Shaping a minibinder against DsrF

An aspartate projects from a helix of the DsrF protein of Glaciecola, placing a negative charge beside a patch of alanines and larger hydrophobic residues. A 66-residue minibinder is modelled across this site, presenting a helix and a strand. Nothing here is measured at the bench: the structures and the effect of each replacement are computed.

The target sequence is MTTLLIISTSPPYYNSAAQDALEAALAASNVGVEVTFVFAQQGLYQLLDKQDGTYLQKKSMAKQINVMPLYDIDAIYYLEDDMASLNLSSDTIIDTASAISSIEFSRLCESSAAVIRF

The starting binder is SELKDRFYRIGAIIAEVIAQLAKAEGEKLTLKKVTAHESDEIVRVVLIFEGPDGTEVYTLYFPKDQ

Backbone model:
């Protein structure tokens, strides 16, 4: 059962919100809080596996997300409806996150002791 | 720099989560203090609670090479 649900909704390169969500998840897990992490809305852009280095001169969010399972955060999902809305294909994102439906997402929100959105 | 303030804010969020989880278990944890301490490679955030069995302390470590 999920104790903390983190919802990451921000793109990777305009402010610190995407990075804050990641750091909060890692810190919470480190002190024994069970974390589920969901990418929604423009947060799905954090999952892109390959990016133009000229356009995105910043540190790769995808590489950081790929190490989350080593920190005992392996319940990592993205909303399939948002994938469709952004015209993203599942073969352009990293393997670490799995698709969930809006019904599954609603169940996660209802069963979580705490929910935080970034 | 701004990293210390950023990690202080993240630590405060986690402190609230810890208190919420303790309350769900029937335990009252009152947050007494959040401090942030910066070194060359990390920011350490310390969460100090008062609980039924005395003071409880949680320490969070955040890397600075972001």
């Amino acid at each position: 059962m999920t104790t903390l649900l983190i919802i990451s909704t921000s793109p990777p390169y305009y402010n610190s919100a995407a990075q804050d969500a990641l750091e909060a998840a890692l810190a919470a897990s480190n002190v024994g809080v069970e974390v589920t992490f969901v990418f929604a809305q423009q947060g799905l852009y954090q999952l892109l596996d390959k990016q133009d280095g000229t356009y995105l001169q910043k540190k790769s969010m995808a590489k950081q997300i790929n190490v989350m399972p080593l920190y005992d955060i392996d319940a990592i999902y993205y909303l399939e409806d948002d994938m469709a809305s952004l015209n993203l294909s599942s073969d352009t994102i990293i393997d670490t996150a799995s698709a969930i439906s809006s019904i599954e997402f609603s169940r996660l929100c209802e069963s979580s002791a705490a929910v935080i959105r970034f | 720099s701004e990293l210390k303030d950023r990690f202080y804010r993240i630590g405060a969020i986690i402190a609230e989560v810890i208190a919420q989880l303790a309350k769900a278990e029937g335990e009252k944890l009152t947050l007494k203090k959040v401090t942030a301490h910066e070194s060359d490679e990390i920011v350490r955030v310390v969460l100090i609670f008062e609980g039924p069995d005395g003071t409880e302390v949680y320490t969070l470590y955040f890397p600075k090479d972001q």

Each design is compared with the baseline, the best binder up to that point. Target residues are labelled as such, and all others belong to the binder.

The first design is F62I/Q66D. F62, on the third strand, rests against target E23 and A27, while the terminal Q66 grazes target Q19, E23 and K59. In this variant, predicted recognition of the target is far poorer than in the baseline, and no reliable binding arrangement emerges. Isoleucine may cover the target helix less well than a flat ring, or aspartate may be repelled by target E23.

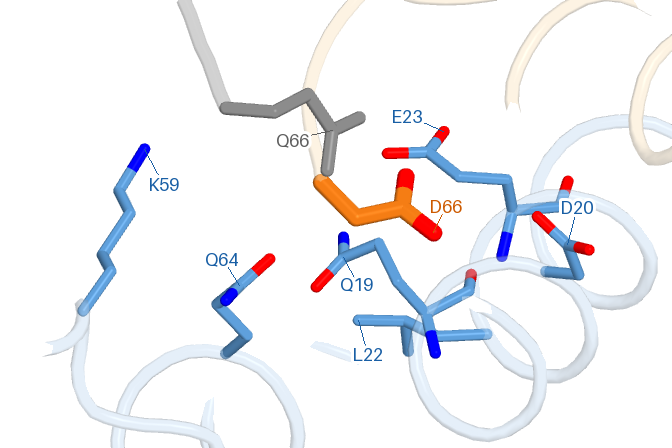
Q66D overlaid on the baseline's pose, with the old side chain gray, the new one orange, and target residues including Q19, E23 and K59 blue. Each close-up shows one of several predicted models, with close polar atoms joined by dashes; the discussion ignores those that don't recur across predictions.

In I10Y/D65T, the helix residue I10 starts out against target D20 and A24, and the loop residue D65 makes a backbone hydrogen bond to target K59. With these replacements, the binder is expected to bind far less avidly. Its placement becomes uncertain, possibly because tyrosine is too large for the space between the helices.

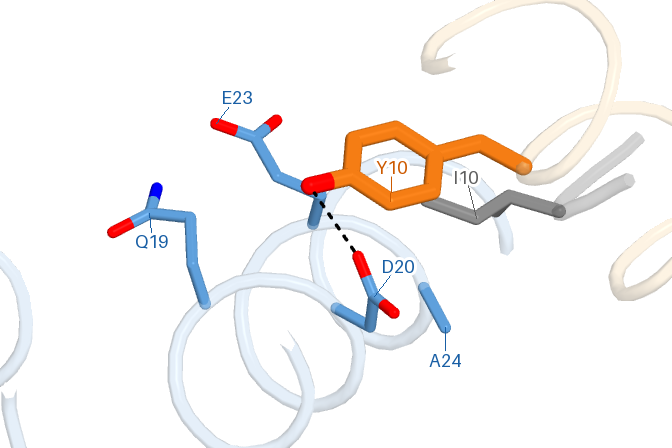
I10Y beside target Q19, D20, E23 and A24.

The next design is I13Q/P52D. I13 lies against target I116 and F118, whereas P52 sits in a loop with no lasting target contact. For this variant, the interface is predicted to bind far better, and it becomes the baseline. Q13 keeps target I116 but leaves target F118, and L60 takes over from I14 in touching target A27. The binder may be settling differently, although the contacts do not explain so large a gain or show which replacement supplies it.

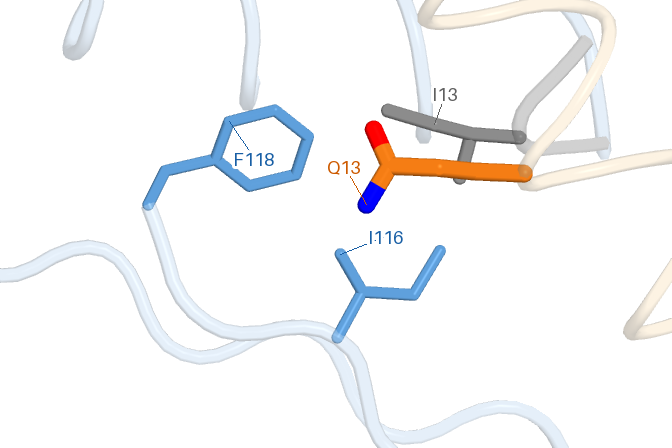
I13Q beside target I116 and F118.

R6M/P63H alters two residues facing the target helix. R6 touches target S16 and forms a salt bridge with target D20, while P63, on the third strand, meets target E23. Owing to this pair, the modelled complex weakens greatly and has no dependable geometry. Methionine cannot form a salt bridge, which is a plausible cause, though losing proline's backbone constraint may also matter.

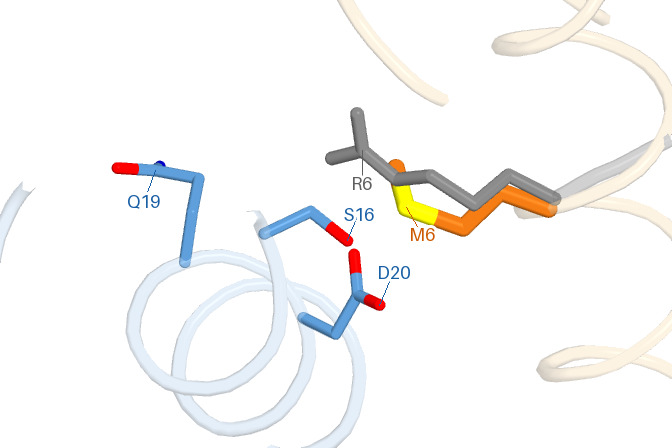
R6M overlaid on the baseline's pose, near target S16, Q19 and D20.

In F7K/D65W, the replaced residues are F7, which leans from the helix onto target E23, and D65, which touches target K59. Predicted recognition is far poorer than in the baseline. Yet K7 forms salt bridges with target D20 and E23, and W65 spreads over target Q19, E23, K59 and Q64, adding hydrogen bonds, while P63 loses target E23. Exposed polar interactions must compete with water, so they may not repay the loss of an aromatic ring.

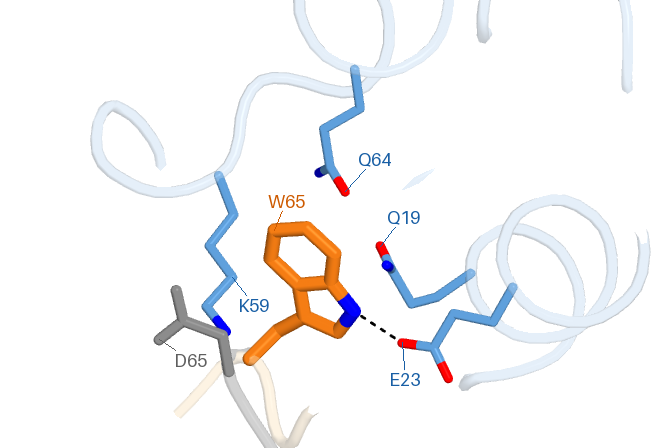
D65W among target Q19, E23, K59 and Q64.

I10M/D65E returns to I10, against target D20 and A24, and D65, against target K59. With this pair, the binder is expected to bind much less avidly. M10 keeps the old neighbours and adds target E23, but E65 makes no lasting contact and L60 leaves target A27. Flexible methionine may seat the helix less precisely than branched isoleucine, or the lost loop contact may be responsible.

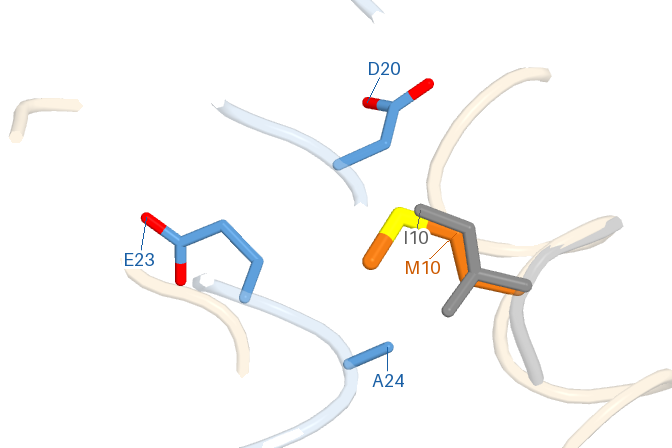
I10M beside target D20, E23 and A24.

Q13M/Q20L makes two helix positions hydrophobic. Q13 contacts target I116, and Q20 only brushes target A113 and A114. For this variant, the interface is predicted to bind about the same, so the baseline stays. M13 reaches target F118 as well as I116, and I14 regains target A27. The extra hydrophobic contact apparently brings no net benefit.

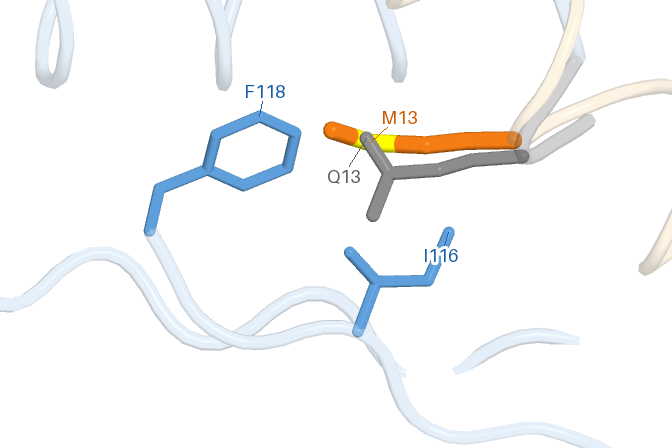
Q13M beside target I116 and F118.

In E25N/Y58W, the helix residue E25 initially skims target T2, and Y58, on the third strand, covers target V31. Owing to these replacements, the modelled complex weakens. N25 and W58 keep the same partners, but L60 loses target A27. The larger tryptophan ring may hold the strand slightly away from the target.

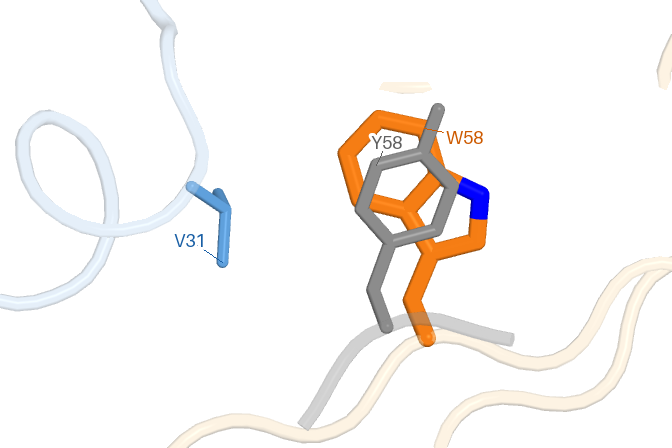
Y58W beside target V31.

Q13Y/P63R replaces the glutamine on target I116 and the proline on target E23. In this variant, predicted recognition is far poorer, and the binder cannot be placed with confidence. Tyrosine may crowd the target strand, or removing proline may loosen the end of the binder's strand. An arginine introduced near a glutamate does not guarantee a useful salt bridge.

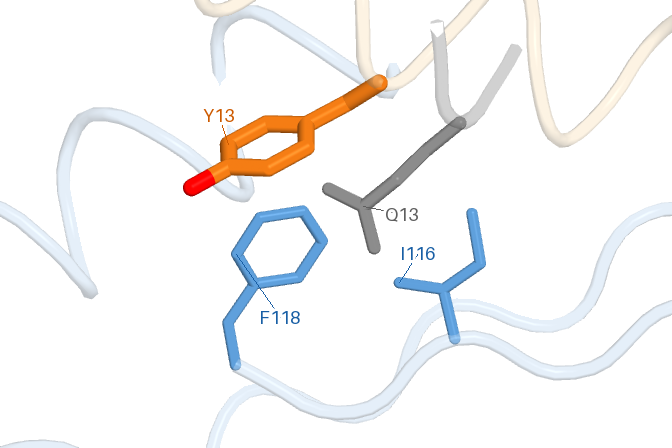
Q13Y beside target I116 and F118.

I10H/L21Q makes two helix positions polar. I10 sits on target D20 and A24, and L21 nestles among target T2, V33 and A113. With these replacements, the binder is expected to bind far less avidly, and no trustworthy arrangement results. A likely cost is burying polar groups where hydrocarbon side chains had fitted.

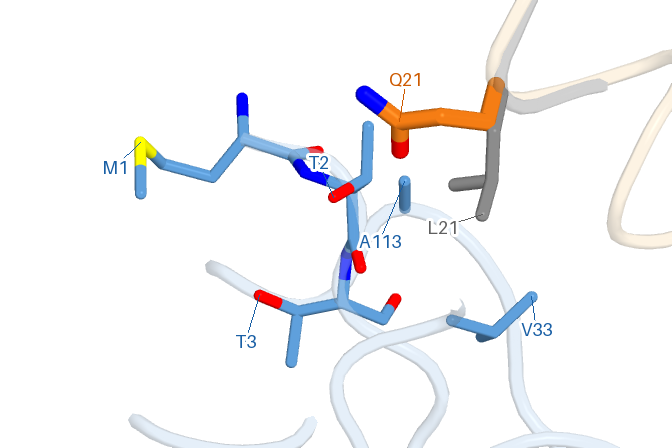
L21Q overlaid on the baseline's pose, near target T2, T3, V33 and A113.

In F7R/Q66E, F7 begins against target E23, and Q66 lightly touches target K59. For this variant, the interface is predicted to bind far worse. R7 and R6 both form salt bridges with target E23, which P63 no longer touches, and I14 regains target A27. E66 only skims target Q19, E23 and Q64. As with lysine at position 7, new charge pairs may be a poor exchange for phenylalanine, although the acidic terminus could also be at fault.

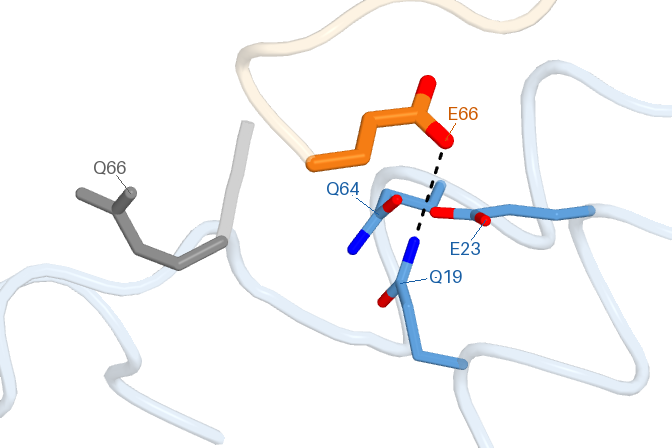
Q66E near target Q19, E23 and Q64.

I18Q/E25R changes two helix residues at the fringe of the interface. I18 grazes target V31 and V33, and E25 grazes target T2. Owing to this pair, the modelled complex weakens greatly and its geometry becomes uncertain. Such faint contacts do not explain the result, but I18 may help hold the binder's own fold together.

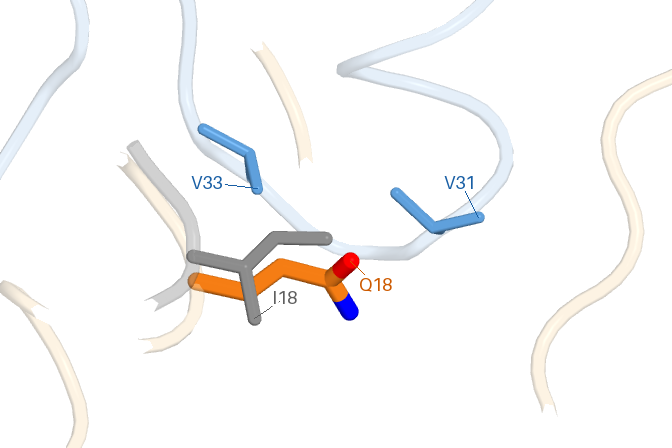
I18Q near target V31 and V33.

F49H/Y58F alters two aromatic residues. F49, on the second strand, has no persistent target contact, while Y58 covers target V31. In this variant, predicted recognition improves, and both replacements enter the baseline. F58 still covers target V31, and H49 stays out of the interface. A ring without a hydroxyl may suit the nonpolar valine better, though an indirect effect of H49 cannot be excluded.

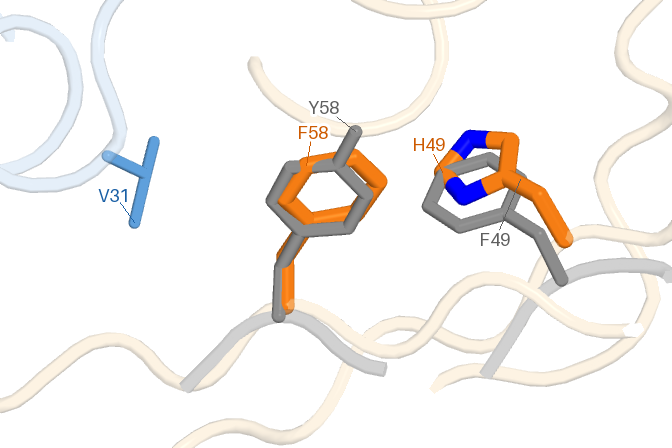
Y58F and F49H, shown with target V31.

In V17A/D40E, the helix residue V17 starts against target L4, A114 and I116, and the loop residue D40 has no regular target partner. With this pair, the binder is expected to bind more avidly, and the design becomes the baseline. A17 touches only target L4, while L21 gains target A114. The smaller side chain may let the helix settle against the target strands, and alanine also favors helix formation more than valine does. The share due to E40 is unknown.

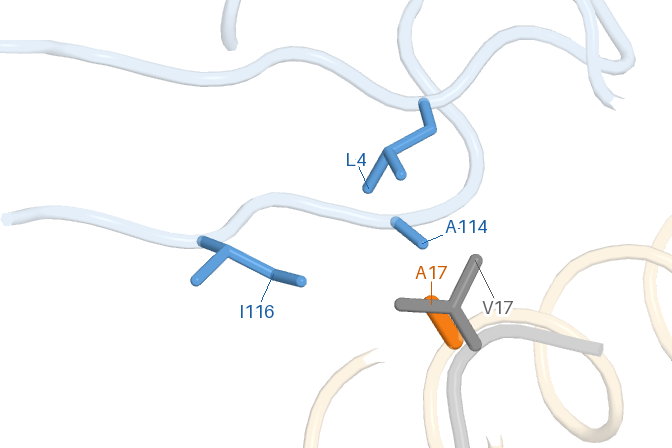
V17A beside target L4, A114 and I116.

E25I/F58Y replaces E25, now hydrogen bonded to target T2, and restores the hydroxyl to the ring over target V31. For this variant, the interface is predicted to bind far worse, with no reliable placement. Isoleucine's side chain cannot make the hydrogen bond, and tyrosine reverses part of an earlier favorable pair, so either could contribute.

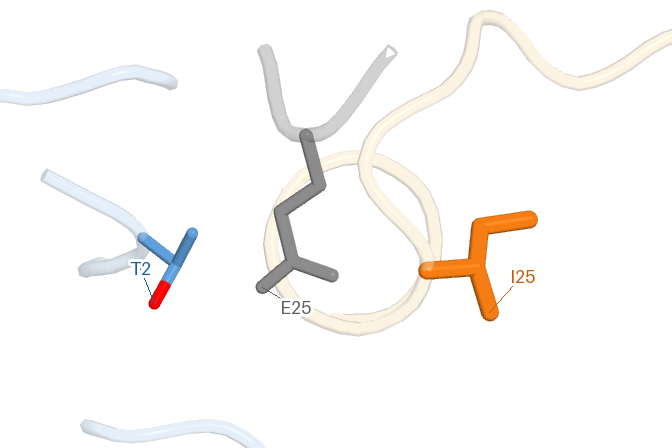
E25I overlaid on the baseline's pose, beside target T2.

R6K/E25N changes the arginine that meets target S16 and D20 and the glutamate bonded to target T2. The modelled complex stays about as strong as before, and the baseline is retained. K6 preserves the salt bridge to target D20 and hydrogen bonds to target S16, N25 only brushes target T2, and I10 gains target F118. This suggests that positive charge is what matters at position 6, and that the bond to target T2 is dispensable.

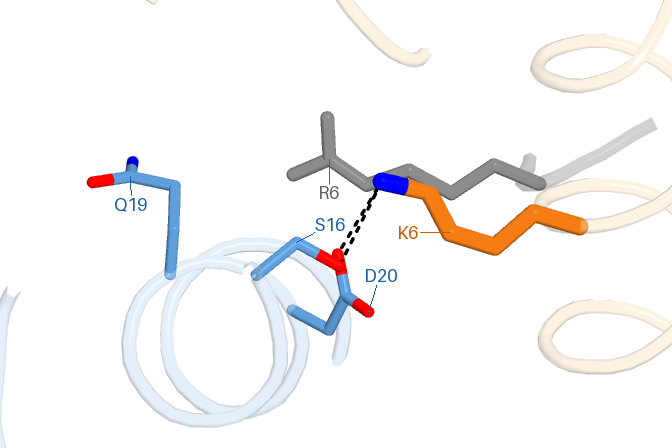
R6K near target S16, Q19 and D20.

In R6N/Q66W, R6 starts paired with target D20, and Q66 is by now hydrogen bonded to target Q19. Predicted recognition is far poorer than in the baseline, and the binder's position is unresolved. Like methionine, asparagine removes the positive charge, which again points to the salt bridge, although a bulky terminal tryptophan may add its own penalty.

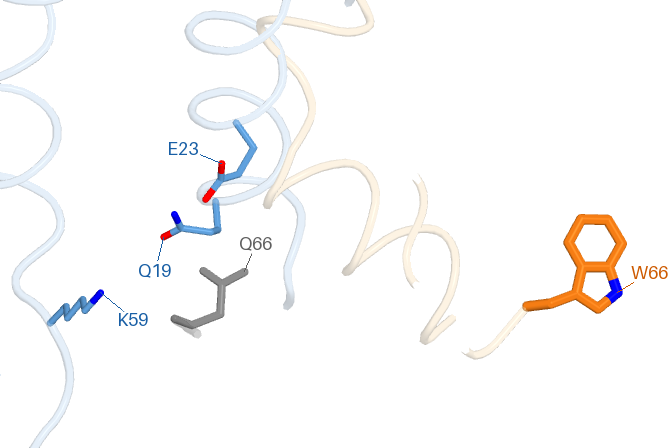
Q66W overlaid on the baseline's pose, near target Q19, E23 and K59.

Q20I/Q66S replaces Q20, which now rests on target A114, and Q66, the partner of target Q19. With this pair, the binder is expected to bind much as before, and neither replacement is kept. I20 still meets target A114, while S66 touches target Q19 and hydrogen bonds to target E23. Both positions seem to allow some variety.

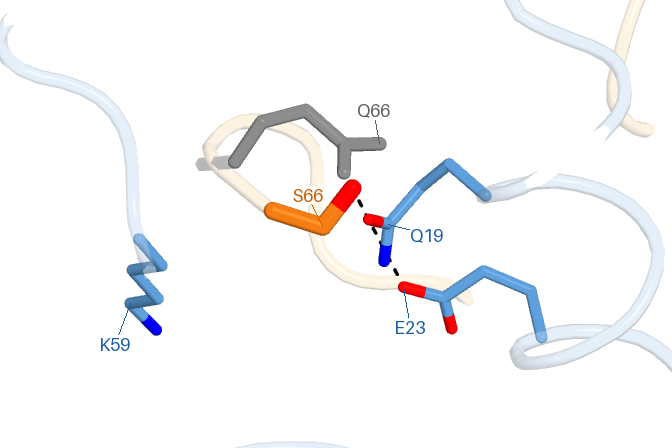
Q66S near target Q19, E23 and K59.

A12L/I18L puts two leucines on the helix. A12 has no sustained target contact, and I18 just reaches target V33. For this variant, predicted binding is essentially no different, so the baseline stands. L12 remains outside the interface, L18 still skims target V33, and I14 loses a contact with target A28. Unlike glutamine, leucine keeps position 18 hydrophobic, which may be why it is tolerated.

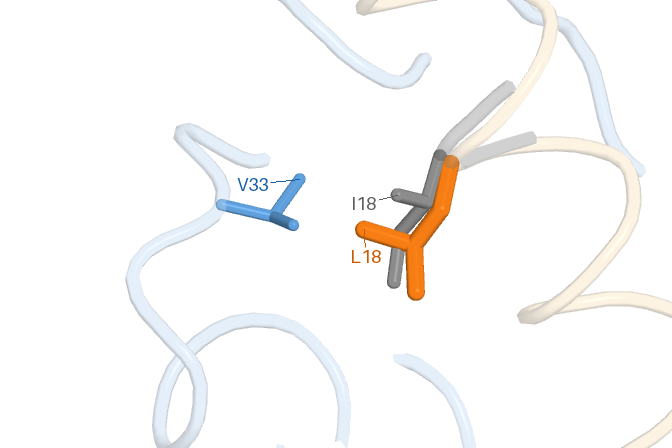
I18L near target V33.

The best design overall carries I13Q/V17A/D40E/F49H/P52D/Y58F. It is predicted to bind far better than the starting binder, and its interface is modelled with confidence.

Its sequence is SELKDRFYRIGAQIAEAIAQLAKAEGEKLTLKKVTAHESEEIVRVVLIHEGDDGTEVFTLYFPKDQ

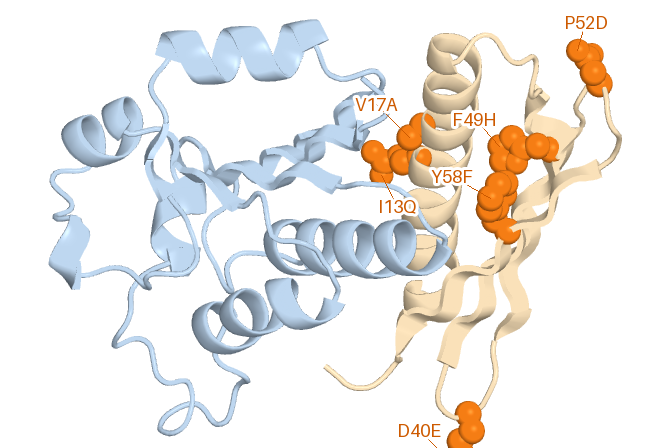
The whole final complex, with the target pale blue, the binder pale orange and the side chains that differ from the start as orange spheres.

Because every replacement comes paired with another, preferences at single positions remain inferences. Along the binder helix, the predictions favor arginine or lysine at position 6 to pair with target D20, phenylalanine at 7, and isoleucine at 10 against target D20 and A24. I14, never varied, covers target A24 and A28. Facing the target strands, they favor glutamine or methionine at 13, a small alanine at 17 over target L4, and leucine at 21 among target T2, T3, V33, A113 and A114, with isoleucine or leucine nearby at 18. On the third strand, they favor phenylalanine at 58 over target V31 and at 62 over target E23 and A27, with the unvaried L60 between them and proline kept at 63.

The edges allow glutamine or isoleucine at 20, glutamate or asparagine at 25, and glutamine or serine at 66. The predictions argue against a neutral residue at 6, a positive one at 7, replacing I10 or D65, polar residues at 18 and 21, tyrosine at 13, larger rings at 58, and an acid or tryptophan at 66. Overall, they favor a charge pair at target D20 beside a compact, closely fitted hydrophobic face, and they give little reward for simply adding contacts.